# Designing a minibinder against the septum formation inhibitor Maf

The target is the septum formation inhibitor Maf from Bacteroidota.

Target sequence: MFFSRTKDACNSSFLQCKRRNLTADTIVYFKGKVFNKPKNEQEALTMLSALSENTHTVFTAVALKYQGYSNTFYDSADVHFTKLSLQELQFYISNYKPFDKAGSYGVQDWLGYIGIESVKGSFYTVMGLPVHKVYQELKRINSFWA

Starting binder sequence: SLSAEEILEKYEDELAEFSPERRAMFREIFRVMHEEDPDADGSETFRQLLDYFKSDSMKEFFKELQ

All structures and binding effects here are predictions drawn from modelled interfaces, not measurements.

## The binder's loop and helix 3, near target Gly32

The first candidate carries E44N and is expected to be a much weaker binder than the starting design. In binder helix 3, Glu44 has no lasting contact with the target, while Asn44 just grazes target Gly32. The mutation removes a negative charge, but the contacts do not explain so large a loss. The starting design remains the template, the best design so far, on which each candidate is built.

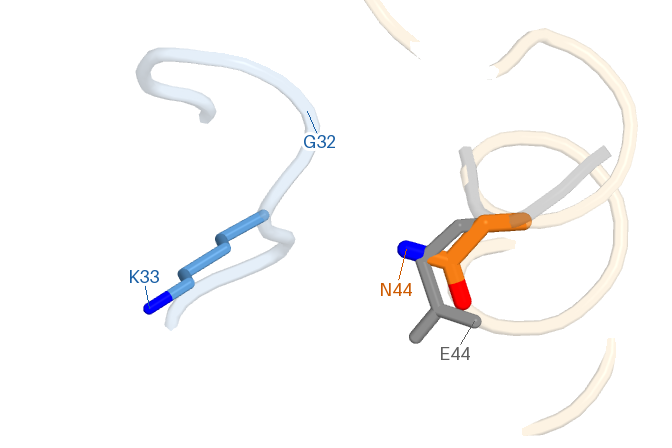
E44N beside target Gly32 and Lys33, with the old side chain gray, the new one orange and target residues blue. Here and below, any dashes link polar atoms that lie close in one sampled model; only those that persist from model to model count as bonds in the text.

With A40T, predicted binding is improved, and this candidate becomes the template. In the loop between binder helices 2 and 3, Ala40 brushes target Tyr29 and Gly32, whereas Thr40 brushes Tyr29 and Lys31. Both touch only lightly, so the cause is uncertain. The branched threonine may help shape the loop.

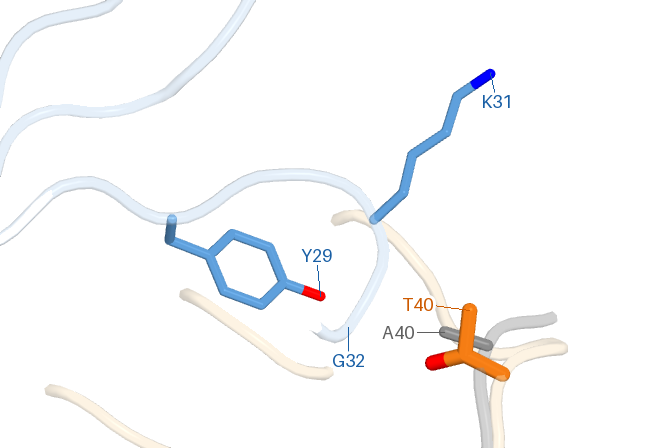
A40T with target Tyr29, Lys31 and Gly32.

T40E, at the same position, is predicted to bind worse. Glu40 lies more fully against target Lys31 and Gly32, and hydrogen bonds appear from binder Glu28 to target Tyr74 and from binder Thr45 to the Gly32 backbone. These gains do not account for the result, and they show that more contact need not mean a better design. Thr40 stays.

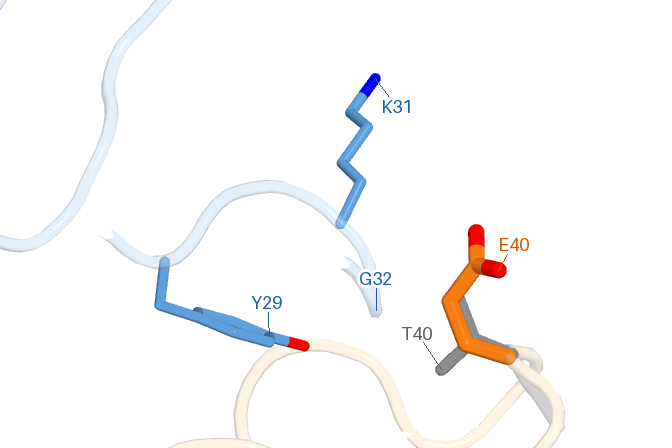
T40E with target Tyr29, Lys31 and Gly32.

## The surface around target Asp25 and Ala61

F61R is expected to reduce affinity sharply. In binder helix 4, Phe61 covers target Thr23, Ala61, Val62 and Ala63, a largely nonpolar stretch of strand. Arg61 holds none of these contacts, and binder Met25 also loses target Phe73. The likely reason is that a charged group is costly to bury here, leaving the patch uncovered. The template keeps Phe61.

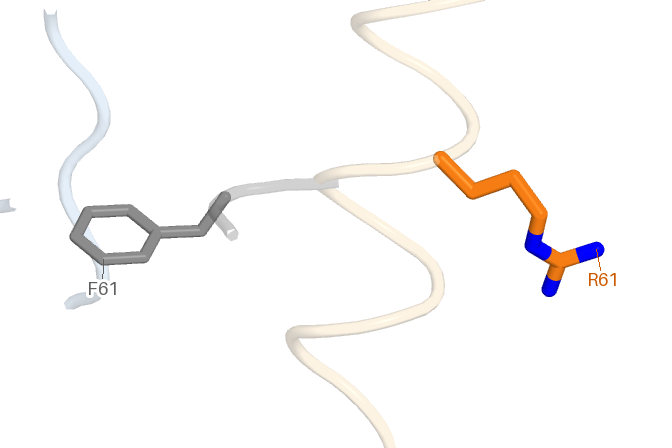
F61R, with the old binder laid onto the new pose and no target residue near enough to be drawn.

For F61M, the predicted effect is positive. Met61 keeps target Ala61, Val62 and Ala63 and trades Thr23 for Ala24 and Asp25. Elsewhere, binder Thr45 gains a hydrogen bond to the target's Gly32 backbone, while binder Met58 leaves Asp25. Methionine is hydrophobic like phenylalanine, but its flexible chain may follow this surface better than a rigid ring. Met61 enters the template.

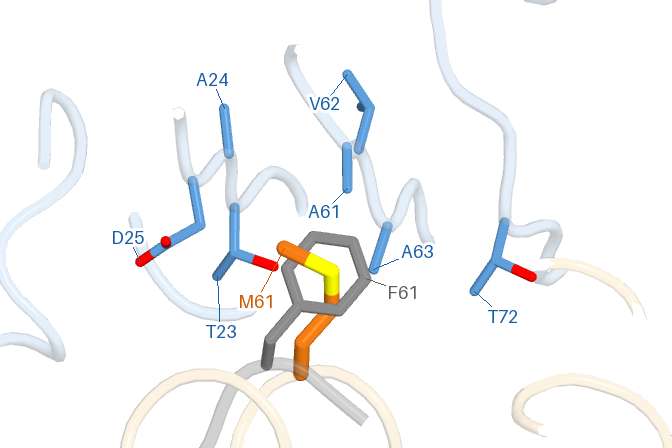
F61M with target Thr23, Ala24, Asp25, Ala61, Val62 and Ala63.

The candidate with Y52F is expected to be a weaker binder. Tyr52, in binder helix 3, rests on target Asp25 and Ile27 and hydrogen-bonds to Asp25. Phe52 touches both residues but lacks the hydroxyl, which suggests that the target's carboxylate needs a polar partner. New contacts from binder Met33, Asp37 and Met58 do not make up the difference, and Tyr52 is retained.

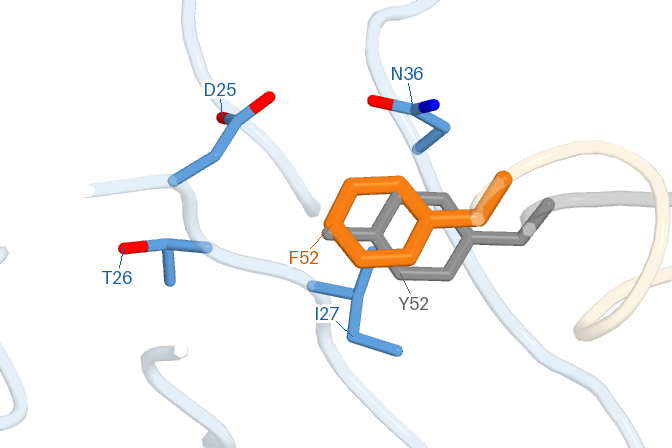
Y52F with target Asp25, Thr26 and Ile27.

Together, E36K/Y52K/E60A/E64S are expected to enhance affinity. In binder helix 2, Glu36 hydrogen-bonds to target Thr57 but sits near the like charge of target Asp78. Lys36 lies against Thr57 and forms a salt bridge with Asp78. Lys52 forms another with target Asp25 while staying in touch with Ile27.

In binder helix 4, Ser64 hydrogen-bonds to target Thr23, where the template's Glu64 has no persistent contact, and position 60 stays off the target. Pairing lysines with the two aspartates is a plausible source of the gain, although no single mutation can be credited. All four join the template.

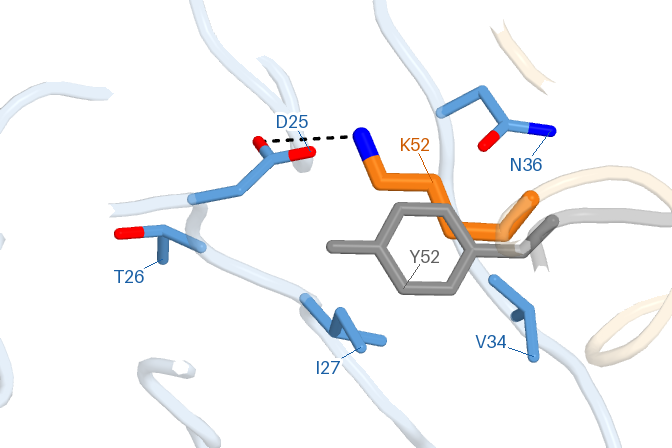
Y52K with target Asp25, Thr26 and Ile27.

## The edges of the interface

A60I leaves predicted binding essentially unchanged. Neither alanine nor isoleucine at this helix 4 position of the binder makes sustained contact with the target, so the extra hydrophobic bulk apparently has nothing to cover. Ala60 stays.

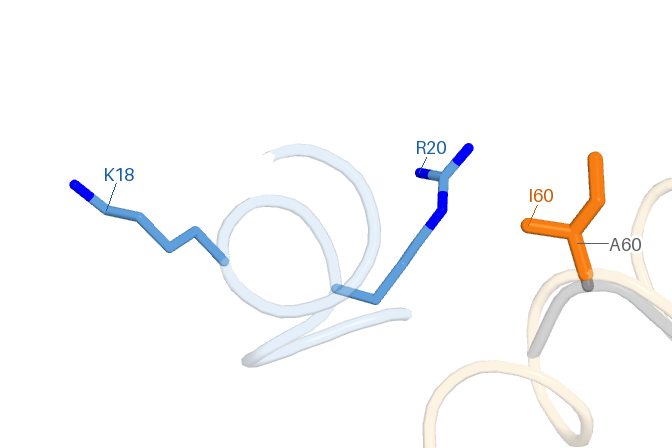
A60I with target Lys18 and Arg20.

With D37K, predicted binding is reduced. Asp37, in the binder's loop, hydrogen-bonds to target Tyr29 and lies against Tyr29 and Lys31. Lys37 still touches both, but loses the hydrogen bond and brings a positive charge close to Lys31. Binder Met33 also loses target Val34, and binder Thr40 and Thr45 no longer lean on Gly32. Charge repulsion may be unsettling this region, and the template keeps Asp37.

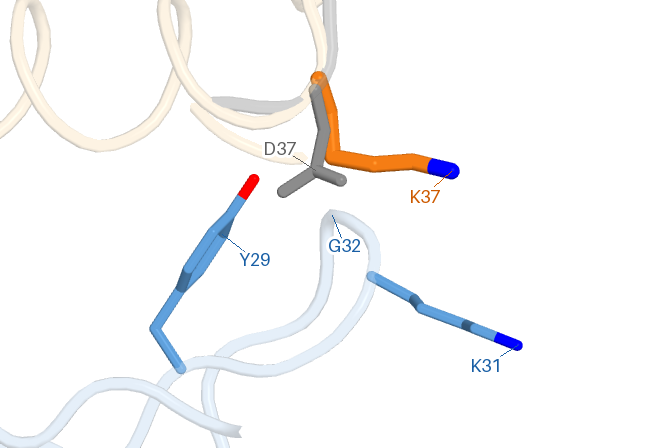
D37K with target Tyr29, Lys31 and Gly32.

Q66N has a neutral predicted effect. The binder's terminal residue makes a backbone hydrogen bond to target Lys65 with either side chain, which is probably why shortening it matters little. A new backbone hydrogen bond between binder Ser64 and target Asn21 brings no clear benefit, and Gln66 remains.

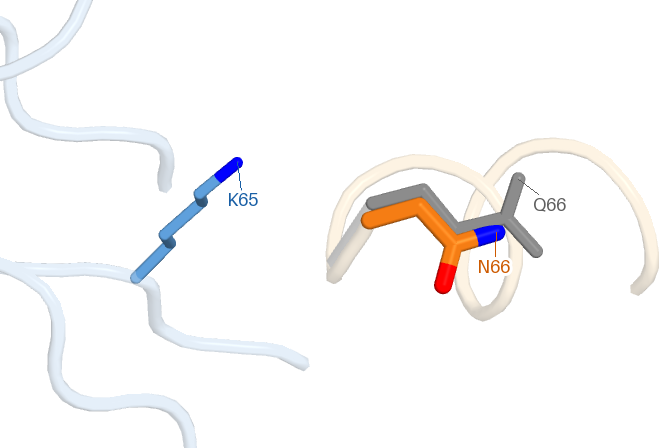
Q66N with target Lys65.

The E28K candidate is predicted to bind about as well as the template. In binder helix 2, both Glu28 and Lys28 lie against target Tyr74. Since reversing the charge changes so little, this contact probably relies on the carbon chain that the two residues share. Glu28 is kept.

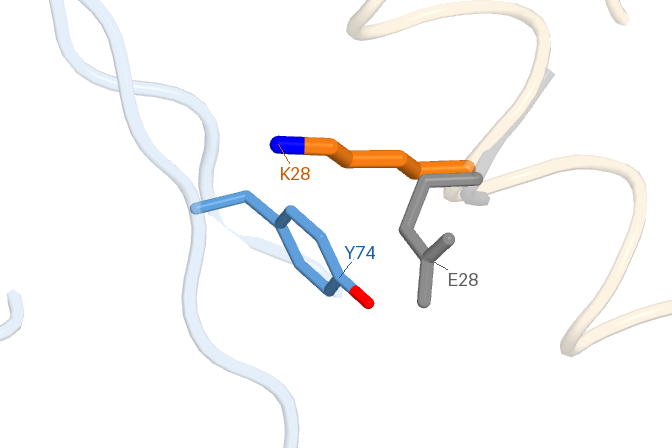
E28K with target Tyr74.

For D37E, predicted binding is much the same. Glu37 keeps contact with target Tyr29 and Lys31 but drops the hydrogen bond to Tyr29, while binder Thr40 gains contact with Lys31. That bond thus looks dispensable, which makes charge the likelier explanation for D37K. Asp37 stays in the template.

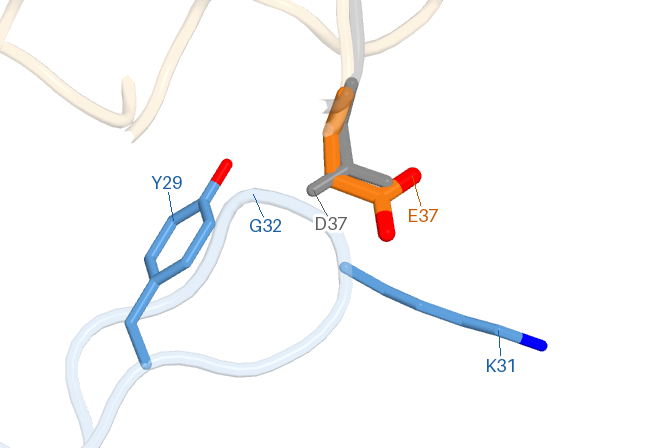
D37E with target Tyr29, Lys31 and Gly32.

## Helices 2 to 4 across the target's strands

The combination E28Y/K36V/Q48D/F62L is expected to be a far weaker binder. No reliable binding pose emerges, so only the template's contacts can be described. There, binder Glu28 meets target Tyr74, Lys36 pairs with target Asp78, Gln48 touches target Val34 and hydrogen-bonds to its backbone, and Phe62 rests on target Thr72. Valine cannot form the salt bridge, and aspartate may be too short to replace Gln48, but the loss cannot be assigned to one mutation. None is adopted.

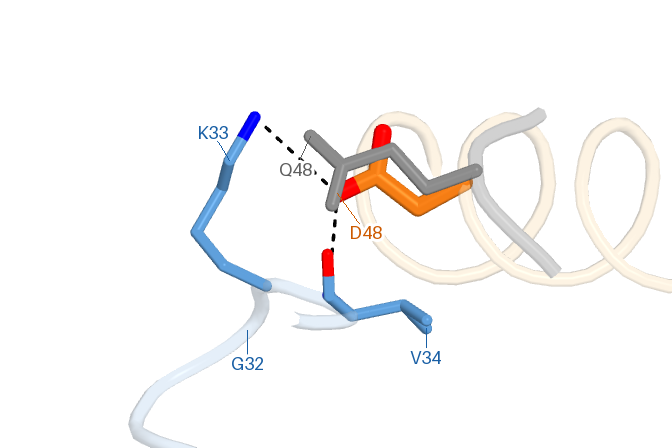
Q48D with target Gly32, Lys33 and Val34.

L65M is expected to make little difference to affinity. Leu65, in binder helix 4, sits on target Ala63 and Thr72. Met65 keeps both and extends to Leu64, Ser70 and Asn71. Either hydrophobic side chain seems to cover the part that matters, so the template keeps Leu65.

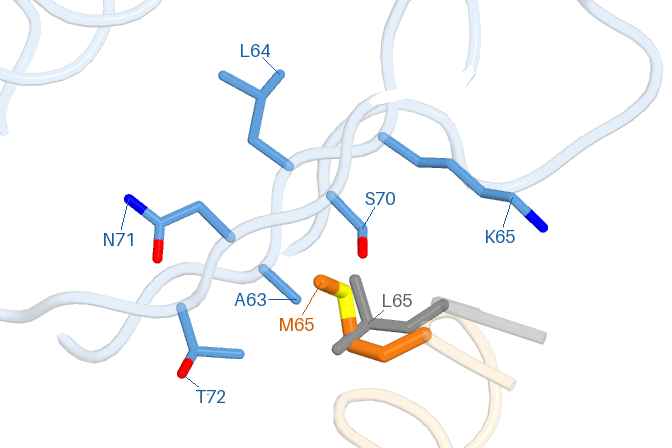
L65M with target Ala63, Leu64, Ser70, Asn71 and Thr72.

With E21Q/E28R/D37N/S64Q, predicted binding holds roughly steady. In binder helix 2, Gln21 grazes target Thr72 as Glu21 does, and also Ser70, while Arg28 touches Tyr74 more lightly than Glu28. Binder Asn37 preserves the hydrogen bond to target Tyr29. Binder Gln64 lies against target Thr23 instead of hydrogen-bonding to it, and gains a backbone hydrogen bond with target Lys65. These positions appear tolerant of polar substitutions, though opposing effects could cancel. The template is unchanged.

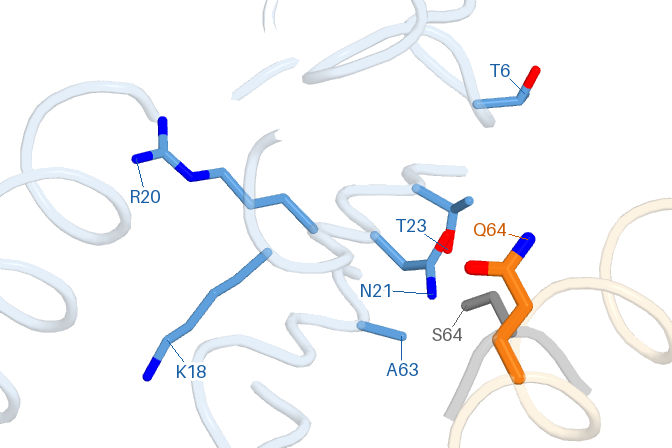
S64Q with target Arg20, Asn21, Thr23 and Ala63.

The predicted effect of M33E is strongly negative. Met33, in binder helix 2, nestles among target Tyr29, Val34 and Phe59 and makes a backbone hydrogen bond with Tyr29. With Glu33, the model finds no trustworthy placement for the binder. Burying a carboxylate among these aromatic and aliphatic groups probably costs too much, since it must shed water without gaining an opposite charge. Met33 stays.

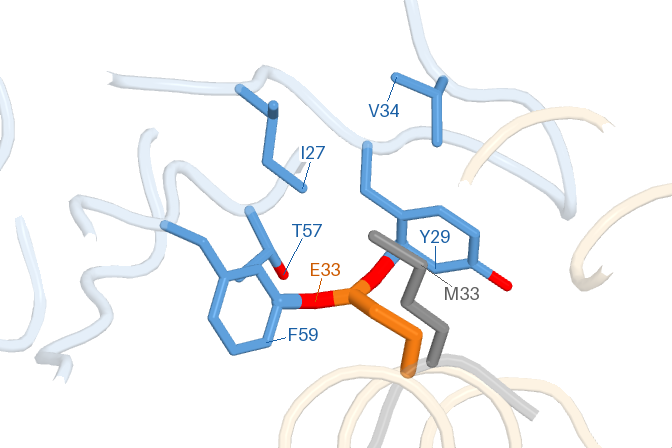
M33E with target Ile27, Tyr29, Val34 and Phe59.

The candidate carrying M25E/Q48H/M61Q/L65Q is predicted to bind much worse. Binder Glu25 keeps target Ala61 and Thr72 and hydrogen-bonds to the Val62 backbone, but loses the contact Met25 has with Phe73. His48 touches target Lys33 and Val34 without the hydrogen bond of Gln48. Gln61 only skims target Leu22 and Thr23, and Gln65 gives up target Ala63 and Thr72.

The binder shifts, and its Lys52 loses the salt bridge to target Asp25. Making three hydrophobic residues polar probably undermines the interface, though their separate effects are unknown. The template stands.

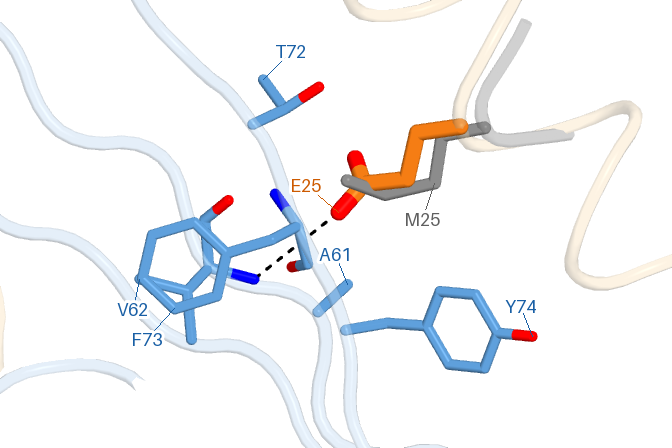
M25E with target Ala61, Val62, Thr72 and Phe73.

M61E is expected to reduce affinity. In the template, binder Met61 covers target Thr23, Ala24, Ala61 and Val62, whereas Glu61 makes only glancing contact with Ala24 and the like-charged Asp25. Binder Gln66 also loses its hydrogen bond to target Lys65. Charges of both signs have now fared poorly at position 61, which points to a need for a hydrophobic side chain. Met61 is retained.

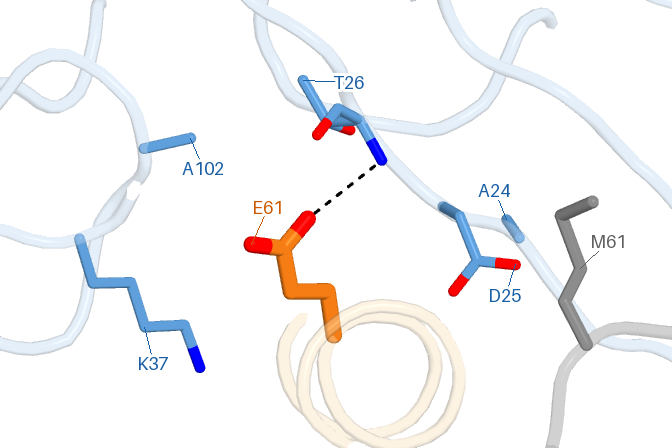
M61E with target Ala24, Asp25 and Thr26, the old binder laid onto the new pose.

For M33H/Q48F/A60K/F62M, predicted binding is greatly reduced. The modelled pose is too uncertain to give new contacts. The mutations replace binder Met33 in its hydrophobic site, Gln48 with its hydrogen bond to target Val34, Phe62 beside target Thr72, and the noncontacting Ala60. A polar histidine at position 33 is a reasonable suspect given M33E, but it is not tested alone. These mutations are not kept.

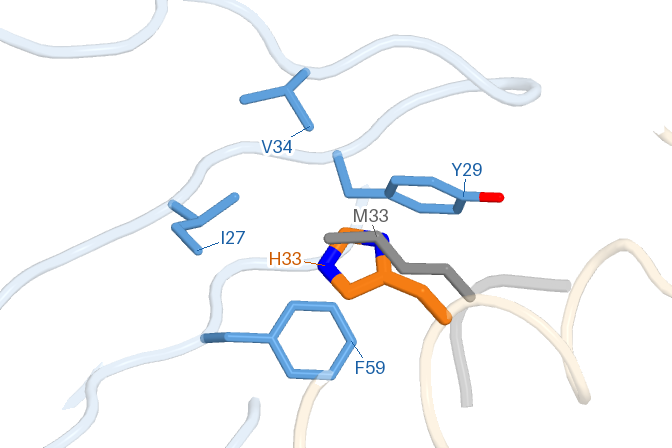
M33H with target Ile27, Tyr29, Val34 and Phe59.

## What the predictions favor for Maf

The best design carries E36K/A40T/Y52K/E60A/F61M/E64S. It has a confidently modelled interface and is expected to be a much stronger binder than the starting design.

Final binder sequence: SLSAEEILEKYEDELAEFSPERRAMFREIFRVMHEKDPDTDGSETFRQLLDKFKSDSMKAMFKSLQ

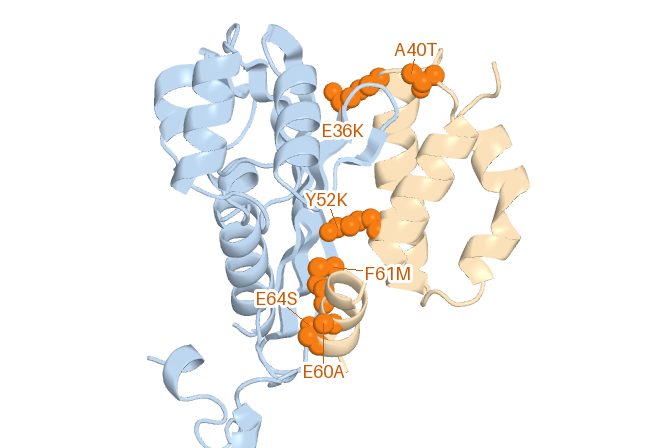
The final complex, with the target pale blue, the binder pale orange and side chains that differ from the start shown as orange spheres.

The predictions favor hydrophobic side chains over the target's strands. The clearest cases are binder Met33, among target Tyr29, Val34 and Phe59, and binder position 61, over target Ala61 and Val62, where methionine outperforms phenylalanine. Binder Met25, Ile29, Val32, Met58, Phe62 and leucine or methionine at 65 complete this surface.

Around it, the favored design places Lys36 against target Asp78 and Lys52 against target Asp25, although these arrive as part of a group. Binder Gln48 hydrogen-bonds to the target's Val34 backbone. The binder's loop does best with threonine at 40 and accepts aspartate or glutamate at 37, while positions 28, 60 and 66 tolerate the single changes tried.

The predictions argue against glutamate at binder position 33, either charge at 61, lysine at 37, glutamate at 40 and phenylalanine at 52. They also favor keeping binder Glu44, even though its contacts do not reveal why.